# Designing a minibinder for a HypC/HybG/HupF family chaperone

The target was a HypC/HybG/HupF family hydrogenase formation chaperone from a Candidatus Woesearchaeota archaeon.

Target sequence: MCLAIPGKVVKVEKGFATIDYSGEQRKASTELVDVDAGDYVIVQAQFIIQKIPEKEAIEAIKVWQDKK

Starting binder: SEAKRVIANIIRMIREGSPYGPAKHLEFDPFQSPESREALEAFANGEISPEEAVRRLARYMSERNLRRLARFLSRFDDPEARELAALIERYLQ

Folding the sequences together gives this model.
């Protein structure tokens, strides 16, 4: 099973959030999880399912980007 | 079903944390209680009916989060998830 990397919430609108994955943006539903811009989140099935503390999210993203 | 897998993953992350380190688990719980998580887990595993699930969820979840759960469940083509959503909506009348 592939693990989803954290994404950063860029903006929140109409029950959806725009989430940035290193410059690529995708939308996910905020139906289950309330979020604010700047939050780091995990998405599954186009729903935000968890918020990740910033420090740990940044480390996870960095590890993912440094993989060769 | 994908609805049931999402529910199970949320519960697992709350219970065990995530692969991104120990402090991120329990950041929030959309199901609001251990009792609600147990009911949803039993529902996802086919251990209880949608009717029993709504009775248990209604005791421990807010009206706001029950409505949100129903909307989430309604997005999937899983008949049992849709039945639970309909039962939640009827309860919230």
């Amino acid at each position: 099973m592939c693990l989803a990397i954290p994404g950063k919430v860029v903006k929140v609108e109409k029950g959806f959030a725009t989430i940035d994955y290193s410059g690529e943006q995708r939308k996910a539903s905020t139906e289950l999880v309330d979020v604010d811009a700047g939050d780091y989140v995990i998405v599954q099935a186009q729903f935000i399912i968890q918020k990740i503390p910033e420090k740990e999210a940044i480390e996870a993203i960095k590890v993912w980007q440094d993989k060769k | 079903s994908e609805a049931k897998r999402v529910i199970a993953n949320i519960i697992r992350m709350i219970r065990e944390g995530s692969p991104y380190g120990p402090a991120k688990h329990l950041e929030f719980d959309p199901f609001q209680s251990p009792e609600s998580r147990e009911a949803l887990e039993a529902f996802a595993n086919g251990e209880i009916s949608p009717e029993e699930a709504v009775r248990r969820l209604a005791r421990y979840m807010s009206e706001r989060n029950l409505r949100r759960l129903a909307r989430f469940l309604s997005r999937f083509d899983d008949p049992e998830a849709r039945e639970l959503a309909a039962l939640i909506e009827r309860y919230l009348q």

All structures and binding outcomes here were computed by a model, and none was measured in an experiment.

## The binder's long loop

The first mutant, p.Asn9Asp/p.Pro19Lys/p.Glu27Lys/p.Arg68Lys, ranked about level with the start, which remained the working design. The binder shifted, and its Lys27 gained a backbone hydrogen bond with target Leu32 and a salt bridge with target Asp34. Binder positions 64 and 68 lost their own bridges to that aspartate, and position 19 left target Leu3, so gains and losses may have canceled.

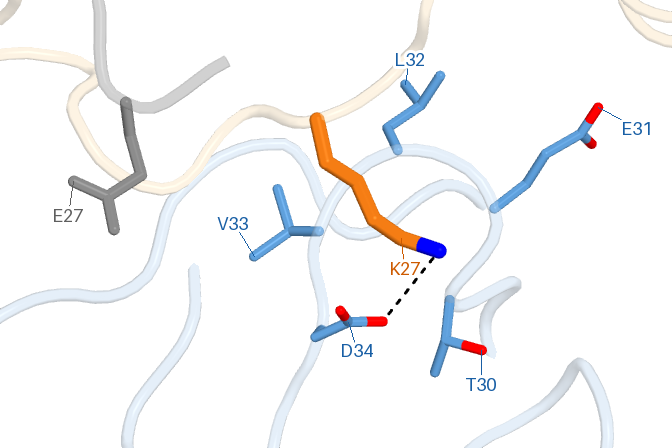
Binder swap p.Glu27Lys near target Leu32, Val33 and Asp34, with the old binder overlaid on the new pose, the old side chain gray, the new one orange and target residues blue. Each close-up shows one of several predicted models, with close polar atoms joined by dashes; the text counts only contacts that most of the models share.

Predicted binding was also about unchanged for p.Val6Leu/p.Lys24Gly/p.Phe28Pro. The binder's Leu6 lay against target Gln44 as valine had, and its Gly24 gave up only a glancing contact. Binder Pro28 kept target Val33 and added Leu32, suggesting that a compact ring could stand in for an aromatic one here.

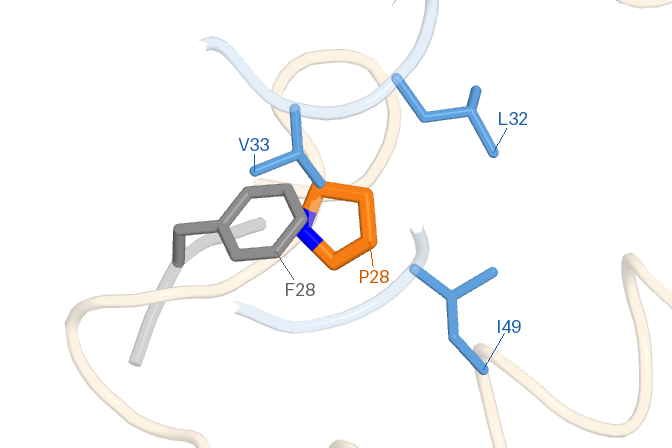
Binder swap p.Phe28Pro near target Leu32, Val33 and Ile49, with the old binder overlaid on the new pose.

The mutant p.Tyr20His/p.Arg75Gln ranked worse, and the model could not place it with confidence. Binder Tyr20 had rested against target Pro6, Ile42 and Ala60 while hydrogen bonding to the backbone of Ala4. The smaller, more polar histidine may have suited that greasy pocket poorly, though binder Arg75, which had leaned on target Phe47, was replaced too.

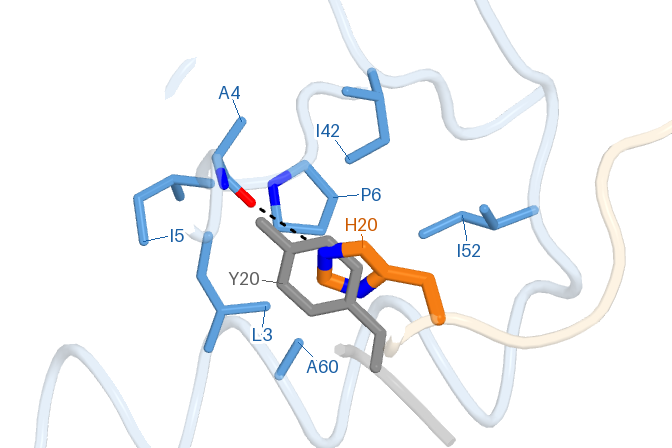
Binder swap p.Tyr20His with target Ala4, Pro6, Ile42 and Ala60.

## Helices 1 and 4 around target Phe47

Next, p.Val6Leu/p.Glu27Arg was predicted to boost binding and became the working design. In a shifted pose, the binder's Leu6 on helix 1 reached target Phe47 as well as Gln44, and its Arg27 made a backbone hydrogen bond with target Leu32. Binder Met13, Ser18 and Tyr20 gained target Ile49, Gln50 and Ile52, respectively, while binder Ile10, Phe28 and Arg64 lost contacts. The first mutant had rearranged similarly without benefit, so leucine's reach to the aromatic ring may have mattered, though neither swap was tested alone.

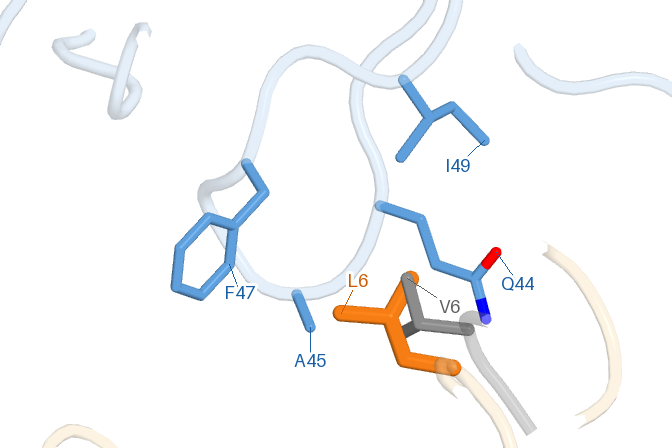
Binder swap p.Val6Leu with target Gln44, Phe47 and Ile49.

With p.Leu6Met/p.Arg75Lys, predicted binding was far weaker. Binder Met6 kept leucine's partners and added target Ile49, while binder Lys75 stayed on target Phe47 but lost arginine's hydrogen bond to target Ser29. Such modest contact changes did not explain so large a drop.

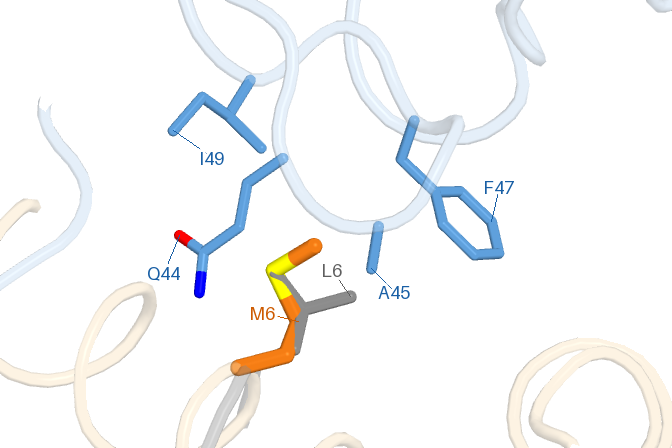
Binder swap p.Leu6Met with target Gln44, Phe47 and Ile49.

The pair p.Asn65Asp/p.Arg75Phe scored about even with the working design. Binder position 65 had no lasting target contact in either form. The binder's Phe75, on helix 4, sat against target Gln46 and Phe47 without the bond to Ser29, which suggested that this bond was dispensable when an aromatic ring took over.

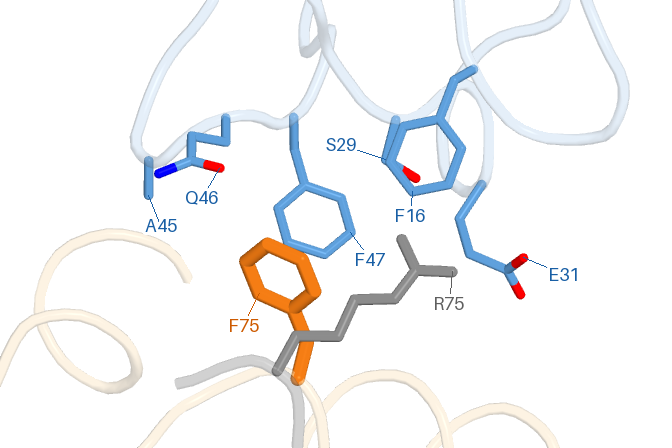
Binder swap p.Arg75Phe with target Ser29, Gln46 and Phe47.

The combination p.Arg5Asp/p.Phe28Pro/p.Arg75Phe scored below the working design. Binder Phe75 again met target Gln46 and Phe47, and binder position 5 still only grazed target Gln44. In the loop, the binder's Pro28 lost phenylalanine's hold on target Glu31 and Leu32, and its Leu26 also let go of that leucine. Thinner cover there may have outweighed new contacts from binder Arg27, Arg68 and Arg71.

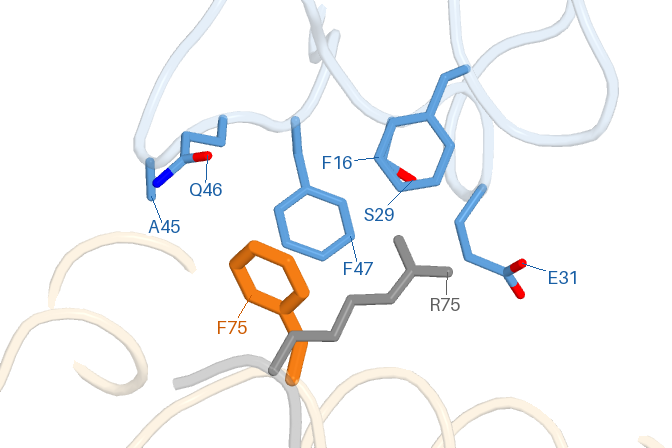
Binder swap p.Arg75Phe with target Glu31, Gln46 and Phe47.

The swaps p.Arg68Ala/p.Phe76Tyr were predicted to diminish binding. Binder position 68 only brushed target Glu31 before and after, and binder Tyr76 stayed on target Phe47. Elsewhere, binder Tyr20 left target Leu3 and binder Arg75 gained a salt bridge with target Glu31. Removing a positive charge near that glutamate or adding a hydroxyl to a nonpolar contact might have hurt, but the contacts did not settle it.

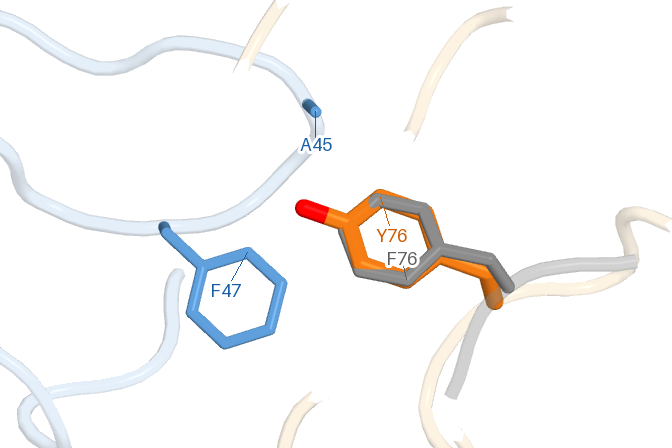
Binder swap p.Phe76Tyr with target Ala45 and Phe47.

## The Tyr20 pocket and the flanking helices

The mutant p.Asn9Gln/p.Tyr20Phe/p.Phe72Tyr/p.Arg75Lys ranked far worse and yielded no reliable model of the complex. It removed the hydroxyl of binder Tyr20, the likely donor to the target's Ala4 backbone, and added one to binder Phe72, which had lain against nonpolar target Leu32 and Phe47. It also lengthened binder Asn9, the hydrogen bond partner of target Gln44, and reintroduced binder Lys75. Any of these conservative-looking swaps could have contributed.

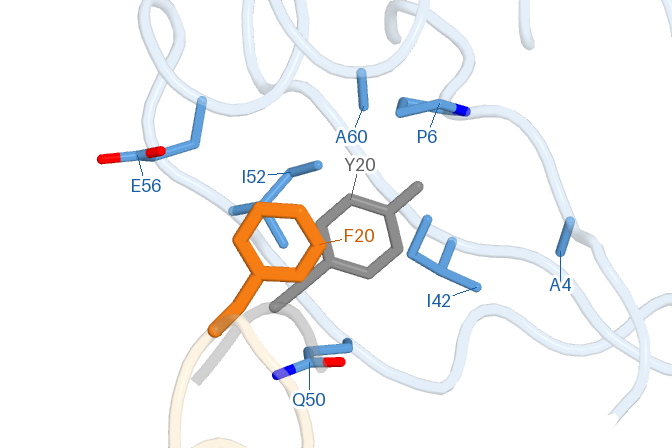
Binder swap p.Tyr20Phe with target Ala4, Pro6, Ile42 and Ile52.

Predicted binding was weaker for p.Arg5Met/p.Ile10Leu/p.Ala23Arg/p.Phe72Asn. Binder Leu10 gained target Ile49, binder Arg23 bonded to that residue's backbone, and binder Met5 stayed marginal. However, the binder's Asn72 traded target Leu32 for Glu31 while keeping Phe47, and its Tyr20 lost the bond to target Ala4. A small polar side chain was plausibly a poor substitute for a ring spanning two hydrophobic residues.

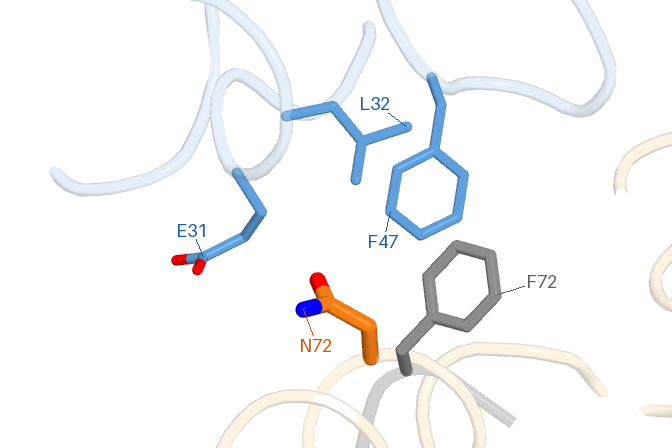
Binder swap p.Phe72Asn with target Glu31, Leu32 and Phe47.

For p.Glu2Met/p.Pro19Ser/p.Ala23Leu, the ranking hardly moved. Binder Met2 sat on target Ala45 as glutamate had, so charge seemed unimportant there. The binder's Leu23 gained target Gln50 as its Met13 lost it, and its Ser19 and Tyr20 came away from target Leu3, apparently at little net cost.

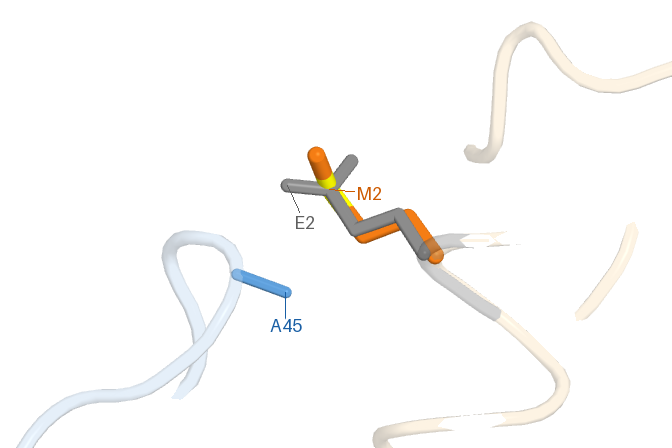
Binder swap p.Glu2Met beside target Ala45.

The set p.Leu6Val/p.His25Phe/p.Ser49Asp/p.Asn65Gln scored far below the working design, leaving its placement uncertain. Binder positions 49 and 65 had made no stable target contact. Likelier causes were shortening binder Leu6, which had reached target Phe47, or replacing binder His25, which had rested on target Lys51, although effects on the binder's own fold could not be excluded.

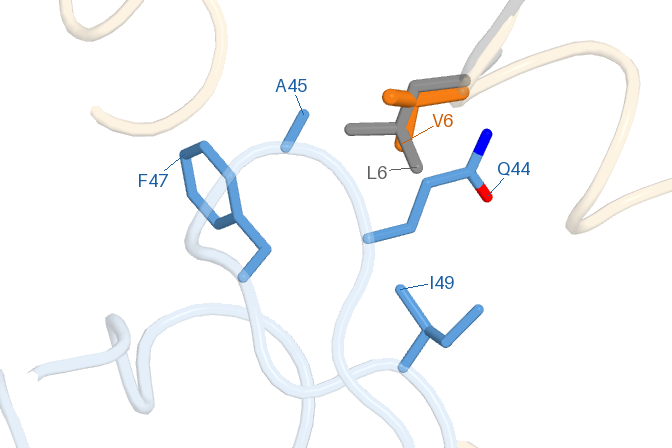
Binder swap p.Leu6Val with target Gln44, Phe47 and Ile49.

## The loop along target Leu32 and its surroundings

The mutant p.Ile11Val/p.Phe28Pro/p.Pro30Tyr/p.Arg75Phe was predicted to strengthen binding and took over as the working design. Binder Phe75 lay on target Phe47, and binder Val11 stayed clear of the target. This time the binder's Pro28 held target Leu32, joined by its Phe31, while its Tyr30 skimmed target Glu31 and Leu32. Pro28 and Phe75 had appeared together in a mutant that ranked worse, so context evidently mattered, perhaps through fuller hydrophobic cover of the target leucine.

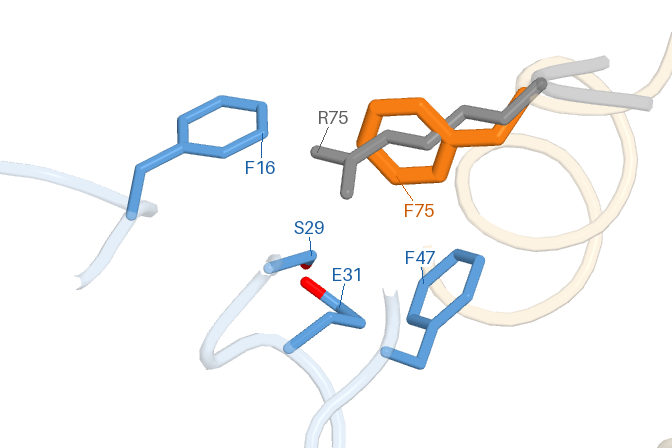
Binder swap p.Arg75Phe with target Ser29, Glu31 and Phe47.

Introducing p.Tyr20Glu/p.Phe31Lys made predicted binding far weaker, and no trustworthy binding position emerged. Binder Tyr20 had nestled among target Pro6, Ile42, Ile52 and Ala60, and binder Phe31 had covered target Leu32. Both swaps put a charge where an aromatic ring had met nonpolar surface, probably a costly exchange because charged groups resist leaving water.

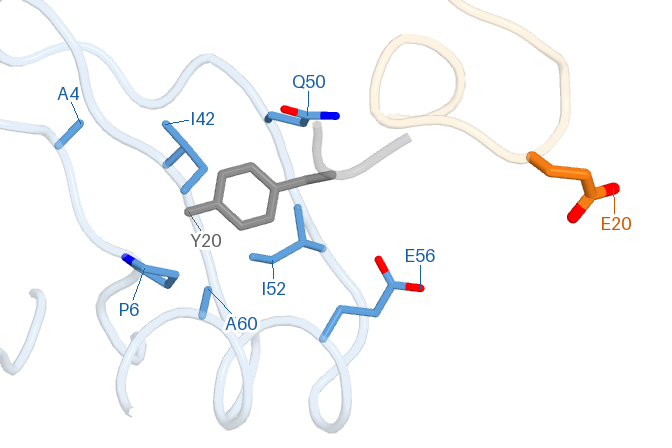
Binder swap p.Tyr20Glu, overlaid on the earlier design's pose, with target Pro6, Ile42, Ile52 and Ala60.

The mutant p.Arg5Asp/p.Asp29Pro/p.Glu63Pro ranked about the same as the working design. Binder position 5 just brushed target Gln44 with either charge, and neither new proline engaged the target, consistent with an interface left largely alone.

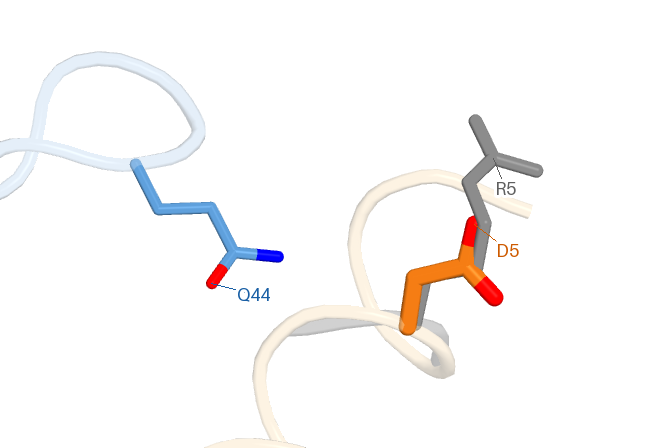
Binder swap p.Arg5Asp near target Gln44.

Likewise, p.Arg5Asp/p.Ala8Leu left predicted binding essentially unchanged. Binder Asp5 remained at the fringe by target Gln44, and binder Leu8 found no more of the target than alanine had. Extra hydrophobic bulk seemed to offer nothing without a surface to meet.

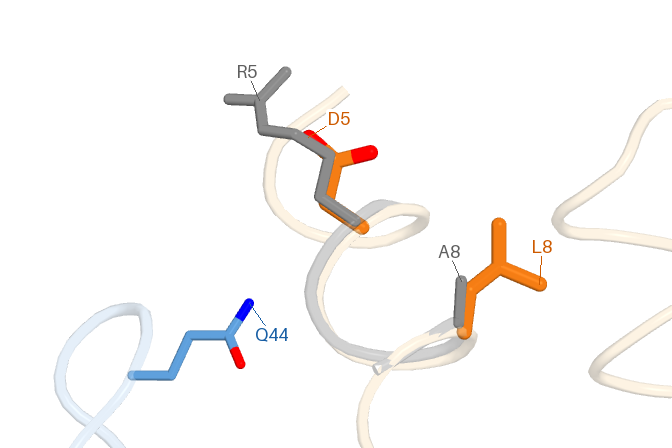
Binder swaps p.Arg5Asp/p.Ala8Leu near target Gln44.

The pair p.Leu26Glu/p.Pro28Ile ranked far worse. Binder Ile28 kept target Leu32 and added a backbone hydrogen bond to it, which proline cannot donate. But the binder's Glu26 abandoned that leucine and only grazed target Lys51, while its His25 and Phe31 lost target Lys51 and Leu32, respectively. A charge at this nonpolar contact, the loss of proline's stiffness, or both may have unsettled the loop.

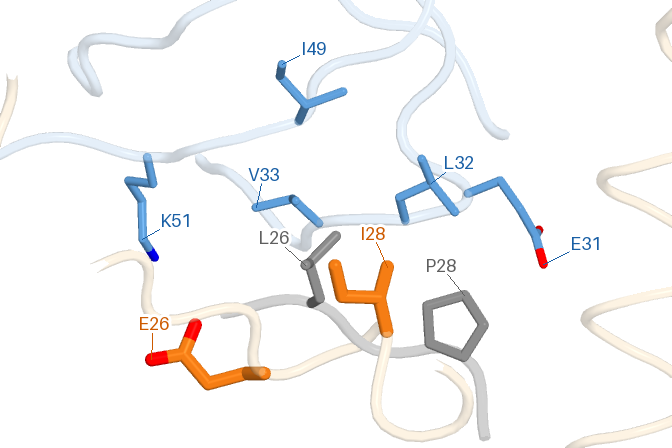
Binder swaps p.Leu26Glu/p.Pro28Ile with target Leu32, Val33, Ile49 and Lys51.

With p.Arg5Asp/p.Asp29Pro/p.Gln32Ser, predicted binding was stronger, and this mutant became the working design. None of the swapped residues made a firm target contact. Instead, binder Ile10 moved from target Ile49 to Leu32, binder Met13 regained target Gln50, and binder Leu26 added target Val33, while binder Arg27 released target Leu32 and Asp34. The effect was probably indirect, through the loop's shape. Asp5 and Pro29 had made no net difference alongside Pro63, so binder Ser32 may have helped, but it was never isolated.

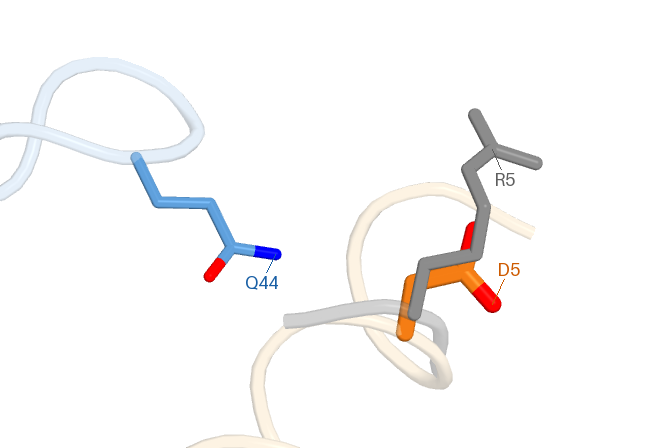
Binder swap p.Arg5Asp near target Gln44.

## The interface as a whole

That mutant was the best overall, ranking far better than the start with a confidently predicted interface. It carried p.Arg5Asp/p.Val6Leu/p.Ile11Val/p.Glu27Arg/p.Phe28Pro/p.Asp29Pro/p.Pro30Tyr/p.Gln32Ser/p.Arg75Phe.

Final binder: SEAKDLIANIVRMIREGSPYGPAKHLRPPYFSSPESREALEAFANGEISPEEAVRRLARYMSERNLRRLARFLSFFDDPEARELAALIERYLQ

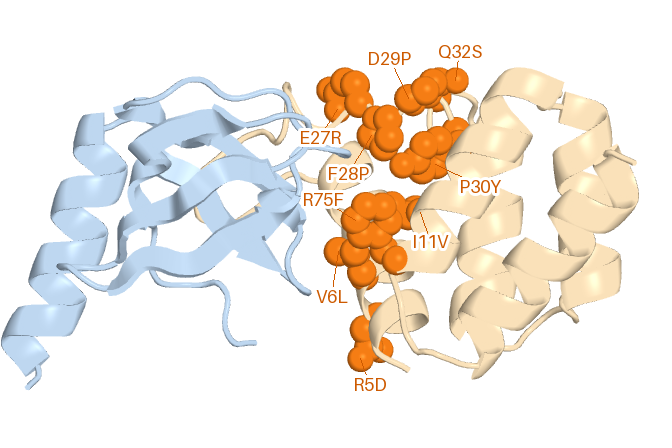
The whole final complex, with the target pale blue, the binder pale orange and side chains that differ from the start as orange spheres.

The predictions favored hydrophobic cover of three target patches. Target Phe47 was surrounded by binder Leu6, Phe72, Phe75 and Phe76. Target Leu32 was covered by binder Ile10, Leu26, Pro28 and Phe72, with the binder's Leu26 and Met13 also meeting target Ile49. The pocket of target Pro6, Ile42, Ile52 and Ala60 took binder Tyr20, which offered both an aromatic ring and a hydrogen bond to the target's Ala4 backbone.

Polar contacts framed these patches. Binder Asn9 bonded to target Gln44, binder Ser18 and the backbone of Gly21 and Pro22 bonded to target Gln50, binder His25 rested on target Lys51, and binder Tyr30 and Arg68 engaged target Glu31.

Because swaps always came in groups, the cautions are inferences. The predictions favored keeping Tyr20, Leu6, Phe72 and Phe76 in the binder, and disfavored mutants with a charge at its positions 20, 26 or 31, or lysine at 75. Binder positions 2, 8 and 19 appeared more tolerant, and a new hydrogen bond did not make up for lost hydrophobic packing in the mutants that traded one for the other and ranked worse.